# Recognizing a strand and its flanking loops on a DUF3127 protein

This site on a DUF3127 domain-containing protein poses a problem of mixed chemistry. Aliphatic side chains lie among acidic and basic ones, and exposed backbone offers hydrogen bonds of its own. A binder, here a nanobody, must cover the nonpolar patches while compensating the polar groups it takes away from water. All structures and binding outcomes below are computed predictions, not measurements.

Target sequence: MKVNNPRHPHKCTVYRIIGEDSFSDGKKVILYEGICRKEGSTNLGTFKTDNVIKSDYLLSLPEIVEGILAGDLIDVTDRQGTFTQCMVTDSYAGNLGTTVYFNLAKN

Starting nanobody: QVQLVESGGGLVQAGGSLRLSCAASGFTVYSNVIYWYRQAPGKEREWVAAISTRYDTTEYADSVKGRFTISRDNAKNTVYLQMNSLKPEDTAVYYCYVDRRDKYWGQGTQVTVSA

Co-folded model of the target and the binder:
Amino acid sequence: MKVNNPRHPHKCTVYRIIGEDSFSDGKKVILYEGICRKEGSTNLGTFKTDNVIKSDYLLSLPEIVEGILAGDLIDVTDRQGTFTQCMVTDSYAGNLGTTVYFNLAKN
Amino acid sequence: QVQLVESGGGLVQAGGSLRLSCAASGFTVYSNVIYWYRQAPGKEREWVAAISTRYDTTEYADSVKGRFTISRDNAKNTVYLQMNSLKPEDTAVYYCYVDRRDKYWGQGTQVTVSA
Repeated sequence: MKVNNPRHPHKCTVYRIIGEDSFSDGKKVILYEGICRKEGSTNLGTFKTDNVIKSDYLLSLPEIVEGILAGDLIDVTDRQGTFTQCMVTDSYAGNLGTTVYFNLAKN
Repeated sequence: QVQLVESGGGLVQAGGSLRLSCAASGFTVYSNVIYWYRQAPGKEREWVAAISTRYDTTEYADSVKGRFTISRDNAKNTVYLQMNSLKPEDTAVYYCYVDRRDKYWGQGTQVTVSA
């Protein structure tokens, strides 16, 4: 493993499935692929007008990646292993990079 | 203010080619996935192609794969759809589209393929 940026020691792919239906496999569109940091989220709940959004994890990306949406997917590898098809709940692209809130795939 | 402007549509005979352009403003295409959709008369709008402009990676609906090519010019903030071997079934209004929490559609450009 090559250590290029200790702030972002993990690797991930953030992607979207498009064009799927009952009889057609969807296509995988890559939104981001590269280094990241996966970490636990305290999940304060996004206090929208009527709902709390729970996210157990967040992903810090060192680049601005706009257009990541709830329902998009993440494969991420940290020191403990690889977690696939994790589901994005929200994202924010700011001046310092992108934060992507997500949960692990359901069992 | 996000804006998408399509151009390049027109009338063409079957077997011909057209190149559509989608000029973006108010955001950089590089950070986004850009889509082409089309809507034929009396039908629902359908997905045609997508490009992850950061990686220049592309996906196509099965009905156009091998005939259409989506591409980008990040310096011009523009996405293209090269349409070859056109068929009458490709007749539609073609839209470019980006979803950045709000859905942004261009005004569309008409493509008509005569037999």

Residues are numbered sequentially along each chain, without an antibody numbering scheme. Every replacement is in the nanobody, and each variant is made from and compared with the current lead, initially the starting design.

At the outset, the nanobody's CDR2 lies along the target strand from Lys27 to Glu33, while CDR1 and CDR3 approach the target loop from Glu63 to Leu69. Framework Trp47 rests on target Ile18, Gly19 and Lys27, and framework Asp62 pairs with that lysine.

## The polar contacts of CDR3 and CDR1

Think of Arg101Leu as a large downgrade to predicted binding. The CDR3 arginine forms a salt bridge with target Asp90 and a hydrogen bond to the backbone of target Ser91. Leucine can supply neither, which probably explains why the variant finds no convincing pose.

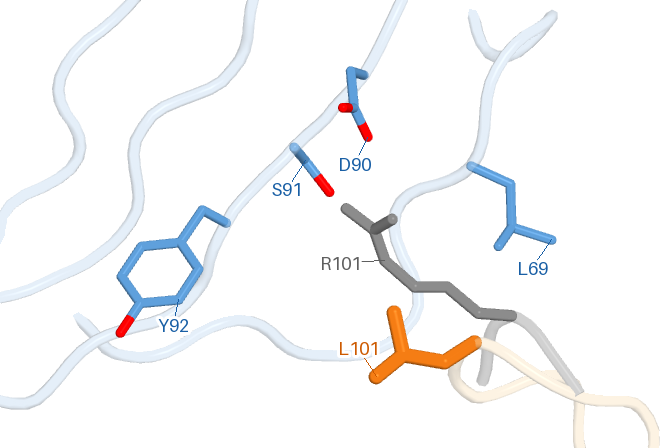
Arg101Leu, overlaid on the earlier pose near target Asp90 and Ser91, with the old side chain gray, the new one orange and target residues blue. In every panel, a dashed line is a polar contact in that particular model; only those that persist from model to model count as bonds in the text.

In the Tyr35Gln variant, predicted recognition of the target is better. The CDR1 tyrosine hydrogen-bonds to target Arg16 and packs against Ile18; glutamine keeps only the packing. A smaller, flexible side chain may fit more easily, though the contacts alone do not explain the gain. This variant becomes the current lead.

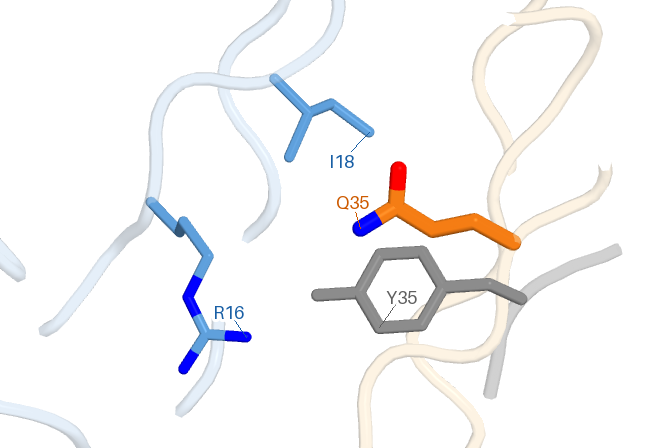
Tyr35Gln beside target Arg16 and Ile18.

## Around the target's Glu66 loop

The Tyr30Val/Ser31Ile/Asp102Arg variant looks like a far worse binder than the current lead in the prediction. No reliable pose emerges. Nanobody Tyr30 and Asp102 have no steady target contacts to lose, and Ser31 only grazes the target from Ile64 to Gly67, so lost contacts offer little explanation.

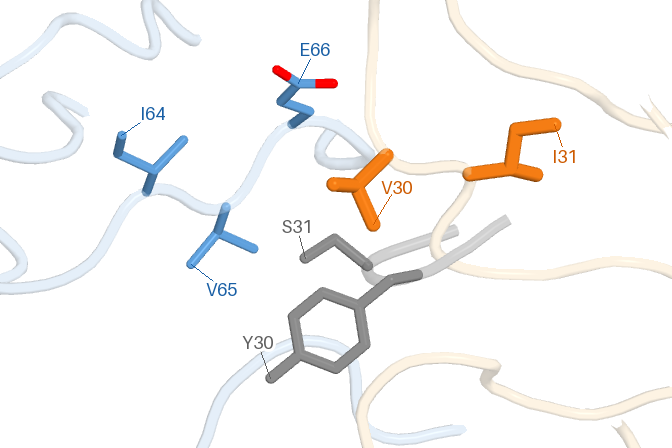
Ser31Ile and Tyr30Val, overlaid on the earlier pose near target Ile64, Val65 and Glu66.

Think of Ser31Ile/Asn32Leu/Asp102Arg as another steep downgrade to expected binding. Two small polar CDR1 residues that skim the target loop, Asn32 at Gly67, become larger and nonpolar, while CDR3 reverses a charge. The pose becomes uncertain, and no single replacement can be blamed.

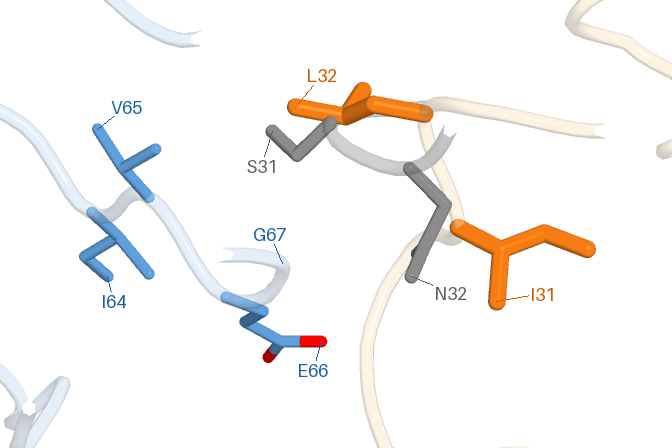
Ser31Ile and Asn32Leu, overlaid on the earlier pose near target Ile64 through Gly67.

With Asn32Leu alone, modelled recognition is poorer. Leucine is close to asparagine in size but lacks its hydrogen-bonding amide. The light touch on target Gly67 gives way to an unsettled pose, suggesting that these surroundings do not readily accommodate it.

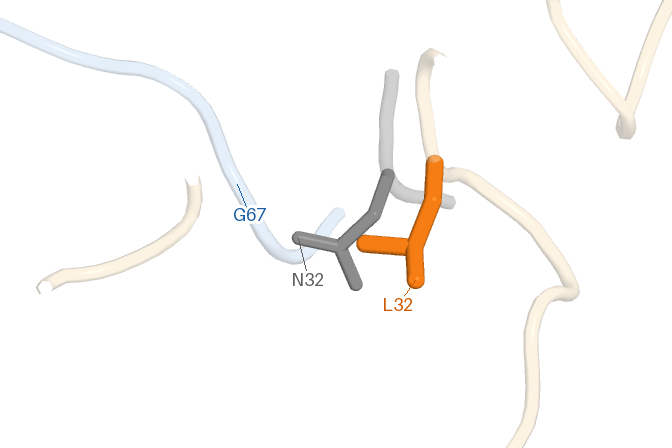
Asn32Leu beside target Gly67.

The Tyr30Val/Arg100Gln variant is predicted to bind much worse than the current lead. Neutral glutamine cannot keep the salt bridge from nanobody Arg100 to target Glu66, and no dependable pose remains. Since CDR1 loses an aromatic ring at the same time, this does not show that the bridge is essential.

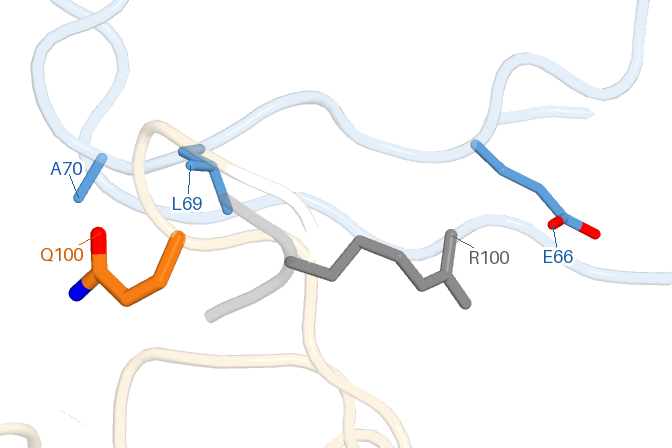
Arg100Gln near target Glu66, Leu69 and Ala70.

Think of Asp102Arg by itself as a severe downgrade to computed binding. The aspartate makes no steady target contact, yet its replacement leaves the pose unresolved. An indirect effect is possible, since CDR3 now carries three consecutive arginines that may repel one another.

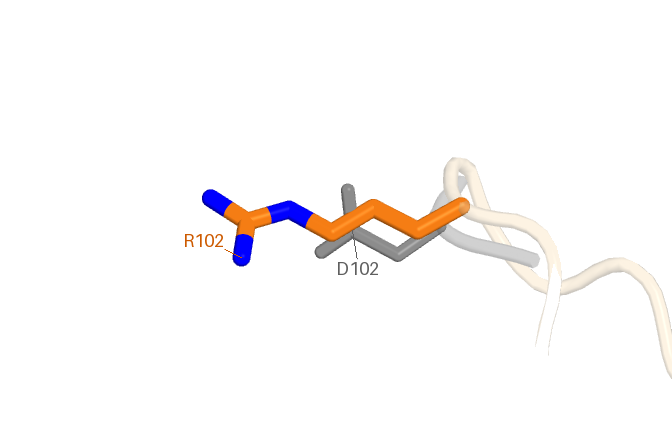
Asp102Arg, overlaid on the earlier pose, with no target residue close enough to draw.

## The central strand and its neighboring loops

In the Ser52Arg/Arg101Gln variant, predicted recognition is far poorer. CDR2 Ser52 hydrogen-bonds to the backbone of target Ile30, where a long, charged arginine may be hard to fit. Arg101, the partner of target Asp90 and Ser91, is shortened and neutralized. Either change could account for the lack of a credible pose.

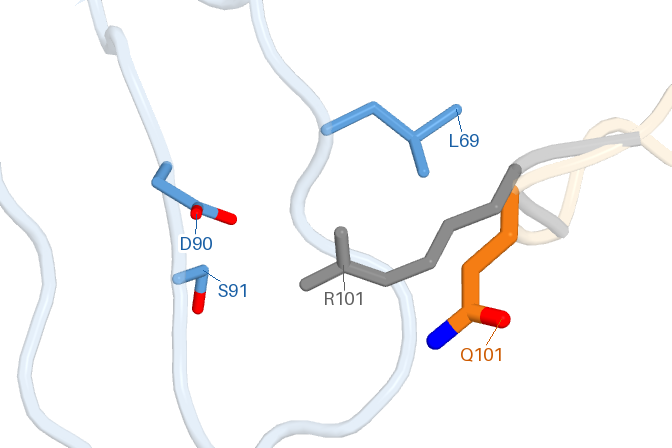
Arg101Gln, overlaid on the earlier pose near target Leu69, Asp90 and Ser91.

The Glu59Asp variant looks like a much worse binder in the model. The CDR2 glutamate packs against target Lys27 and Val29; with aspartate, the complex cannot be placed with confidence. The charge is unchanged, so the missing methylene probably matters, providing both reach and nonpolar surface.

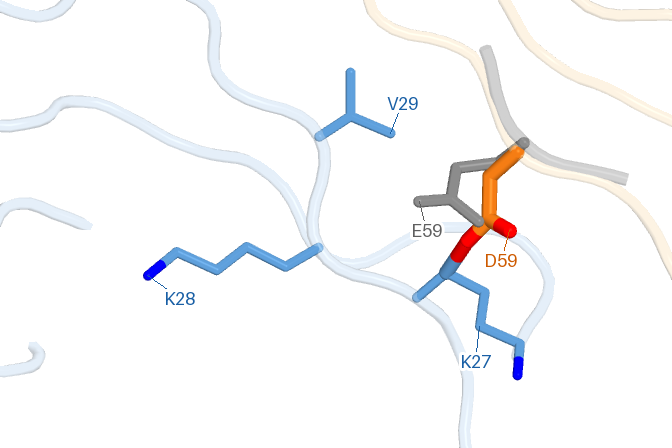
Glu59Asp beside target Lys27, Lys28 and Val29.

Think of Asn32Leu/Arg100Gln as an upgrade to predicted binding. Leucine now packs against target Leu31, Val65, Glu66 and Gly67, a much broader seat than asparagine had. Gln100 gives up the Glu66 salt bridge and only brushes the loop, while nanobody Val33 loses its packing on target Val29.

Because Asn32Leu alone is unfavorable, its value evidently depends on position 100. Releasing the salt bridge may let the target loop settle against the leucine. The pair joins Gln35 in the current lead.

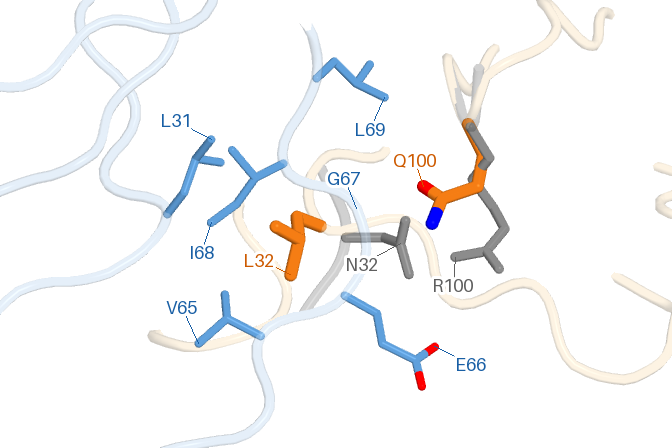
Asn32Leu and Arg100Gln beside target Leu31 and Val65 through Leu69.

In the Thr28Tyr/Arg54Pro/Tyr55Arg variant, computed recognition falls sharply. Nanobody Arg54 packs on target Tyr32, pairs with Glu63 and hydrogen-bonds to the Ile64 backbone. Nanobody Tyr55 packs on target Ile30 and Tyr32 and hydrogen-bonds to the Glu33 backbone. Proline removes the charge and constrains CDR2, while arginine removes the aromatic face. These changes seem likelier causes of the undefined pose than the one at Thr28, which has no steady target contact.

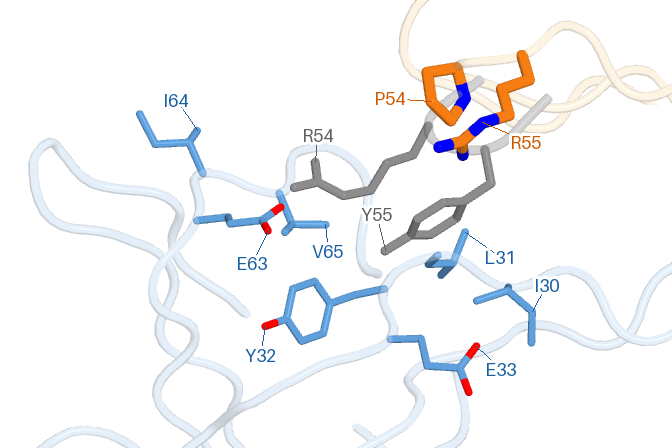
Arg54Pro and Tyr55Arg near target Ile30 through Glu33 and Glu63 through Val65.

The Tyr30Arg/Arg101Ala variant is expected to bind worse than the current lead. Arg30, like the tyrosine before it, only skims target Glu66, forming no salt bridge. Ala101 loses the bonds to target Asp90 and Ser91, and nanobody Leu32 slips off target Val65. The new positive charge apparently does not compensate for the one removed.

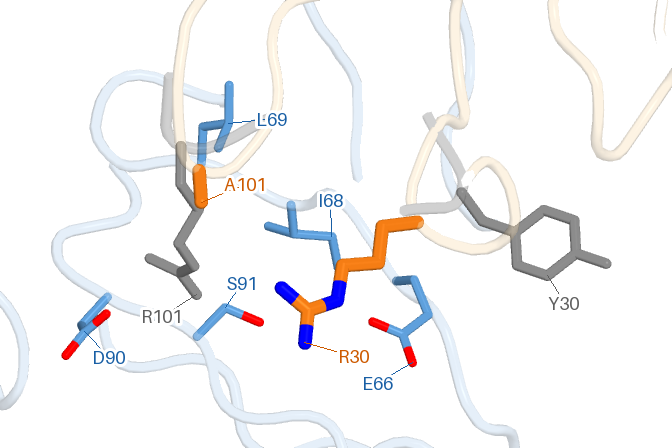
Tyr30Arg and Arg101Ala near target Glu66, Leu69, Asp90 and Ser91.

Think of Gln35Trp/Arg54Tyr/Gln100Thr as a major downgrade to modelled binding. Tyrosine cannot reproduce Arg54's salt bridge to target Glu63. Bulky tryptophan replaces a glutamine now only grazing target Ile18, and threonine shortens the side chain near target Glu66, Gly67 and Leu69. Without a trustworthy pose, their effects cannot be separated.

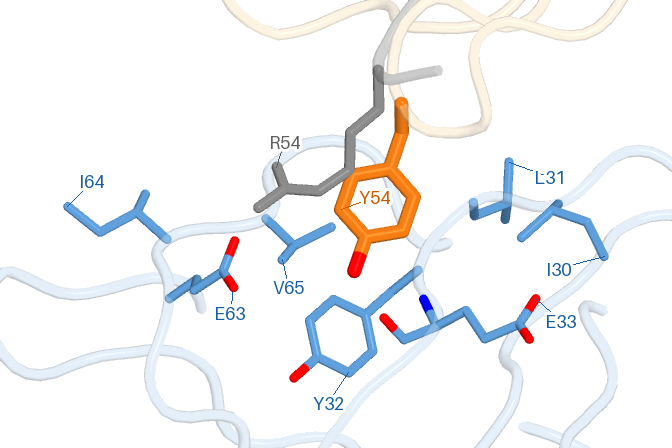
Arg54Tyr, overlaid on the earlier pose near target Tyr32, Glu63 and Ile64.

In the Val33Tyr/Arg54Met/Asp99Trp variant, predicted recognition is again far poorer, with no settled pose. Methionine keeps a long side chain but offers target Glu63 no charge. Large rings replace nanobody Val33, in light contact with target Arg16, Ile18, Val29 and Leu31, and Asp99, which packs on target Leu69. Crowding may compound the lost salt bridge.

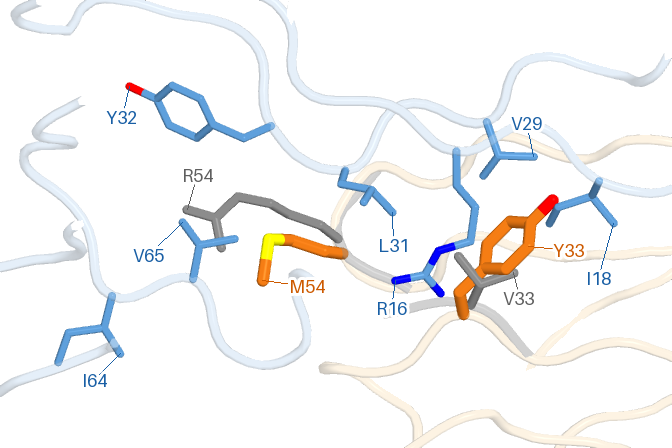
Val33Tyr and Arg54Met, overlaid on the earlier pose near target Ile18, Val29, Leu31 and Tyr32.

## Where CDR1 and CDR2 meet the target

The Ser31Ile variant looks like a far worse binder in the prediction, and its placement is uncertain. Ser31 has no steady target contact in the current lead, so contacts do not explain the result. A branched side chain might alter the shape of CDR1.

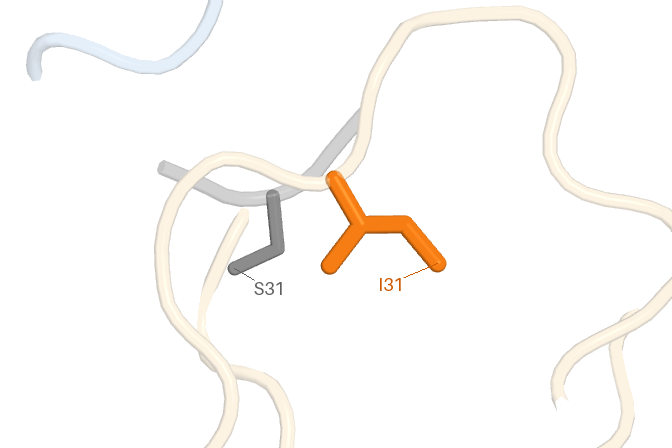
Ser31Ile, overlaid on the earlier pose, with no target residue close enough to draw.

Think of Leu32Asn/Thr53Val/Thr57Ser as a large downgrade to expected binding. The restored asparagine merely brushes target Gly67, surrendering leucine's broad packing. In CDR2, Val53 stays clear of the target, and Ser57 grazes target Val29 and Ile30. Nanobody Ser31 gains a backbone hydrogen bond to target Gly67, and Val33 packs on target Val29 and Leu31, but these do not make up the deficit. The lost leucine is a plausible, unproven cause.

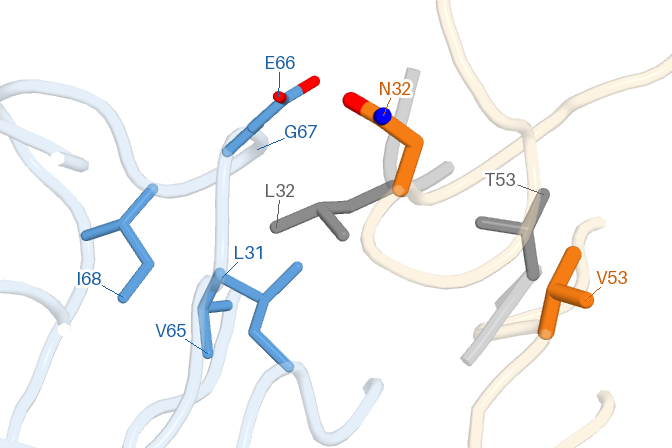
Leu32Asn and Thr53Val near target Leu31 and Val65 through Ile68.

In the Ser31Ile/Ser52Val/Asp102Arg variant, predicted recognition is far better. Position 52 trades its hydrogen bond to the target Ile30 backbone for packing on target Val29 and Leu31, a natural match for a compact nonpolar side chain. Ile31 and Arg102 make no steady target contacts. Elsewhere, nanobody Val29 packs on target Glu66, Tyr30 hydrogen-bonds to that residue's backbone, and Gln100 packs on target Gly67, although Leu32 loses target Val65.

Ser31Ile and Asp102Arg were each strongly unfavorable alone, which makes Val52 a tempting explanation. It is never tested singly, however, so the credit belongs to the combination. All three replacements enter the current lead.

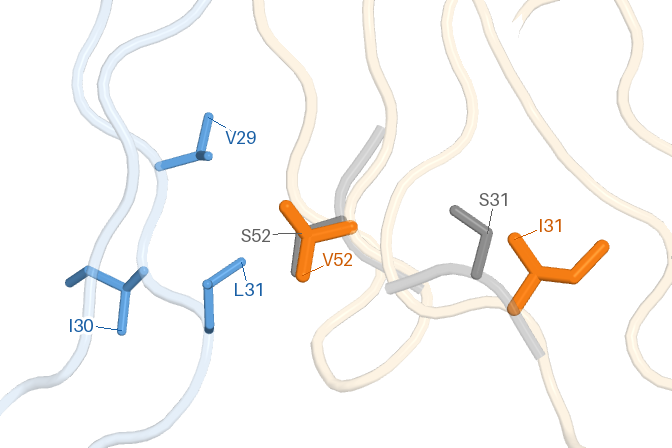
Ser52Val and Ser31Ile, with target Val29, Ile30 and Leu31.

The Val29Arg/Asp99Val variant looks like a worse binder than the current lead in the model. Nanobody Arg29 loses valine's packing on target Glu66 and forms no salt bridge in return, while Val99 packs on target Leu69 as aspartate did. The nanobody also loses Tyr30's bond to target Glu66, Arg54's packing on target Tyr32 and Gln100's on target Gly67, suggesting a wider loosening.

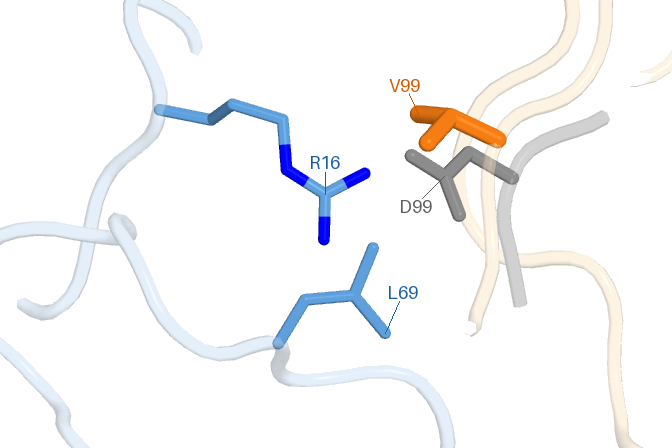
Asp99Val near target Arg16 and Leu69.

Think of Arg54Val/Arg101Gln as a steep downgrade to predicted binding. Val54 only brushes target Leu31 and Val65, giving up the Glu63 salt bridge and Tyr32 packing. Gln101 loses the target Ser91 hydrogen bond and grazes Leu69. Nanobody Leu32 gains packing on target Ile68, and the Tyr60 backbone bonds to target Lys27, but Val29 and Tyr30 lose their hold on target Glu66, and Tyr55 leaves target Ile30. The two arginines may help keep the whole interface in register.

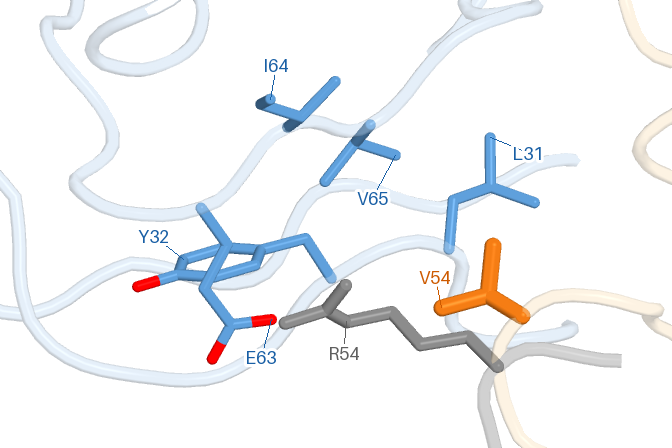
Arg54Val near target Leu31, Tyr32, Glu63 and Val65.

## The assembled interface

The best design overall carries Ser31Ile/Asn32Leu/Tyr35Gln/Ser52Val/Arg100Gln/Asp102Arg. It has a confidently modelled interface and is predicted to bind far better than the starting nanobody.

Final nanobody: QVQLVESGGGLVQAGGSLRLSCAASGFTVYILVIQWYRQAPGKEREWVAAIVTRYDTTEYADSVKGRFTISRDNAKNTVYLQMNSLKPEDTAVYYCYVDQRRKYWGQGTQVTVSA

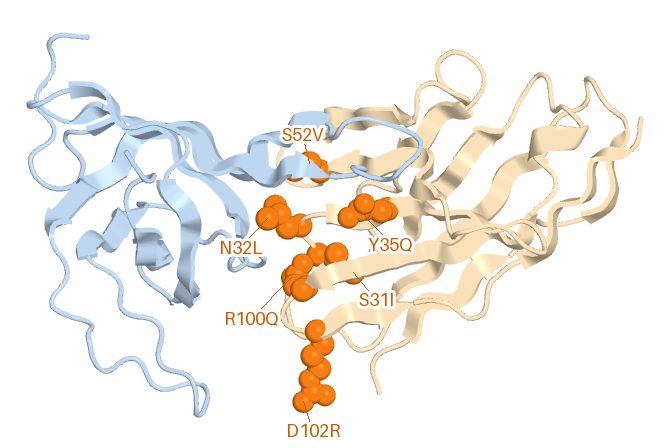
The whole final complex, with the target pale blue, the nanobody pale orange and side chains that differ from the start as orange spheres.

## What this target asks of a binder

The predictions favor a compact nonpolar center, with nanobody Val52 on target Val29 and Leu31, and Leu32 on target Leu31, Glu66 and Gly67. That leucine works in partnership with neutral Gln100. Nanobody Val29 and Tyr30 hold the same target loop through packing and hydrogen bonds to its backbone, while Asp99 rests on target Leu69.

Around this center, the models favor long or aromatic side chains. Nanobody Arg54 reaches target Glu63 and Tyr32, Arg101 reaches the target Ser91 backbone, Tyr55 covers target Ile30 and Tyr32, and Glu59 lies across target Lys27 and Val29. At position 35, glutamine is preferred to tyrosine. Framework Trp47 packs on target Ile18, Gly19 and Lys27, while Asp62 and Glu44 engage target Lys27 and Ser22 respectively; none of these three was varied.

The predictions argue against shortening Glu59 or replacing Arg101 or Arg54, though Arg54 is only changed in combinations. Variants adding arginine at nanobody position 29 or 30, or bulky rings at 33, 35 and 99, also fare worse, again alongside other replacements. Finally, Ile31, Leu32 and Arg102 are each disfavored when introduced alone, so they are best kept with the partners that accompany them here.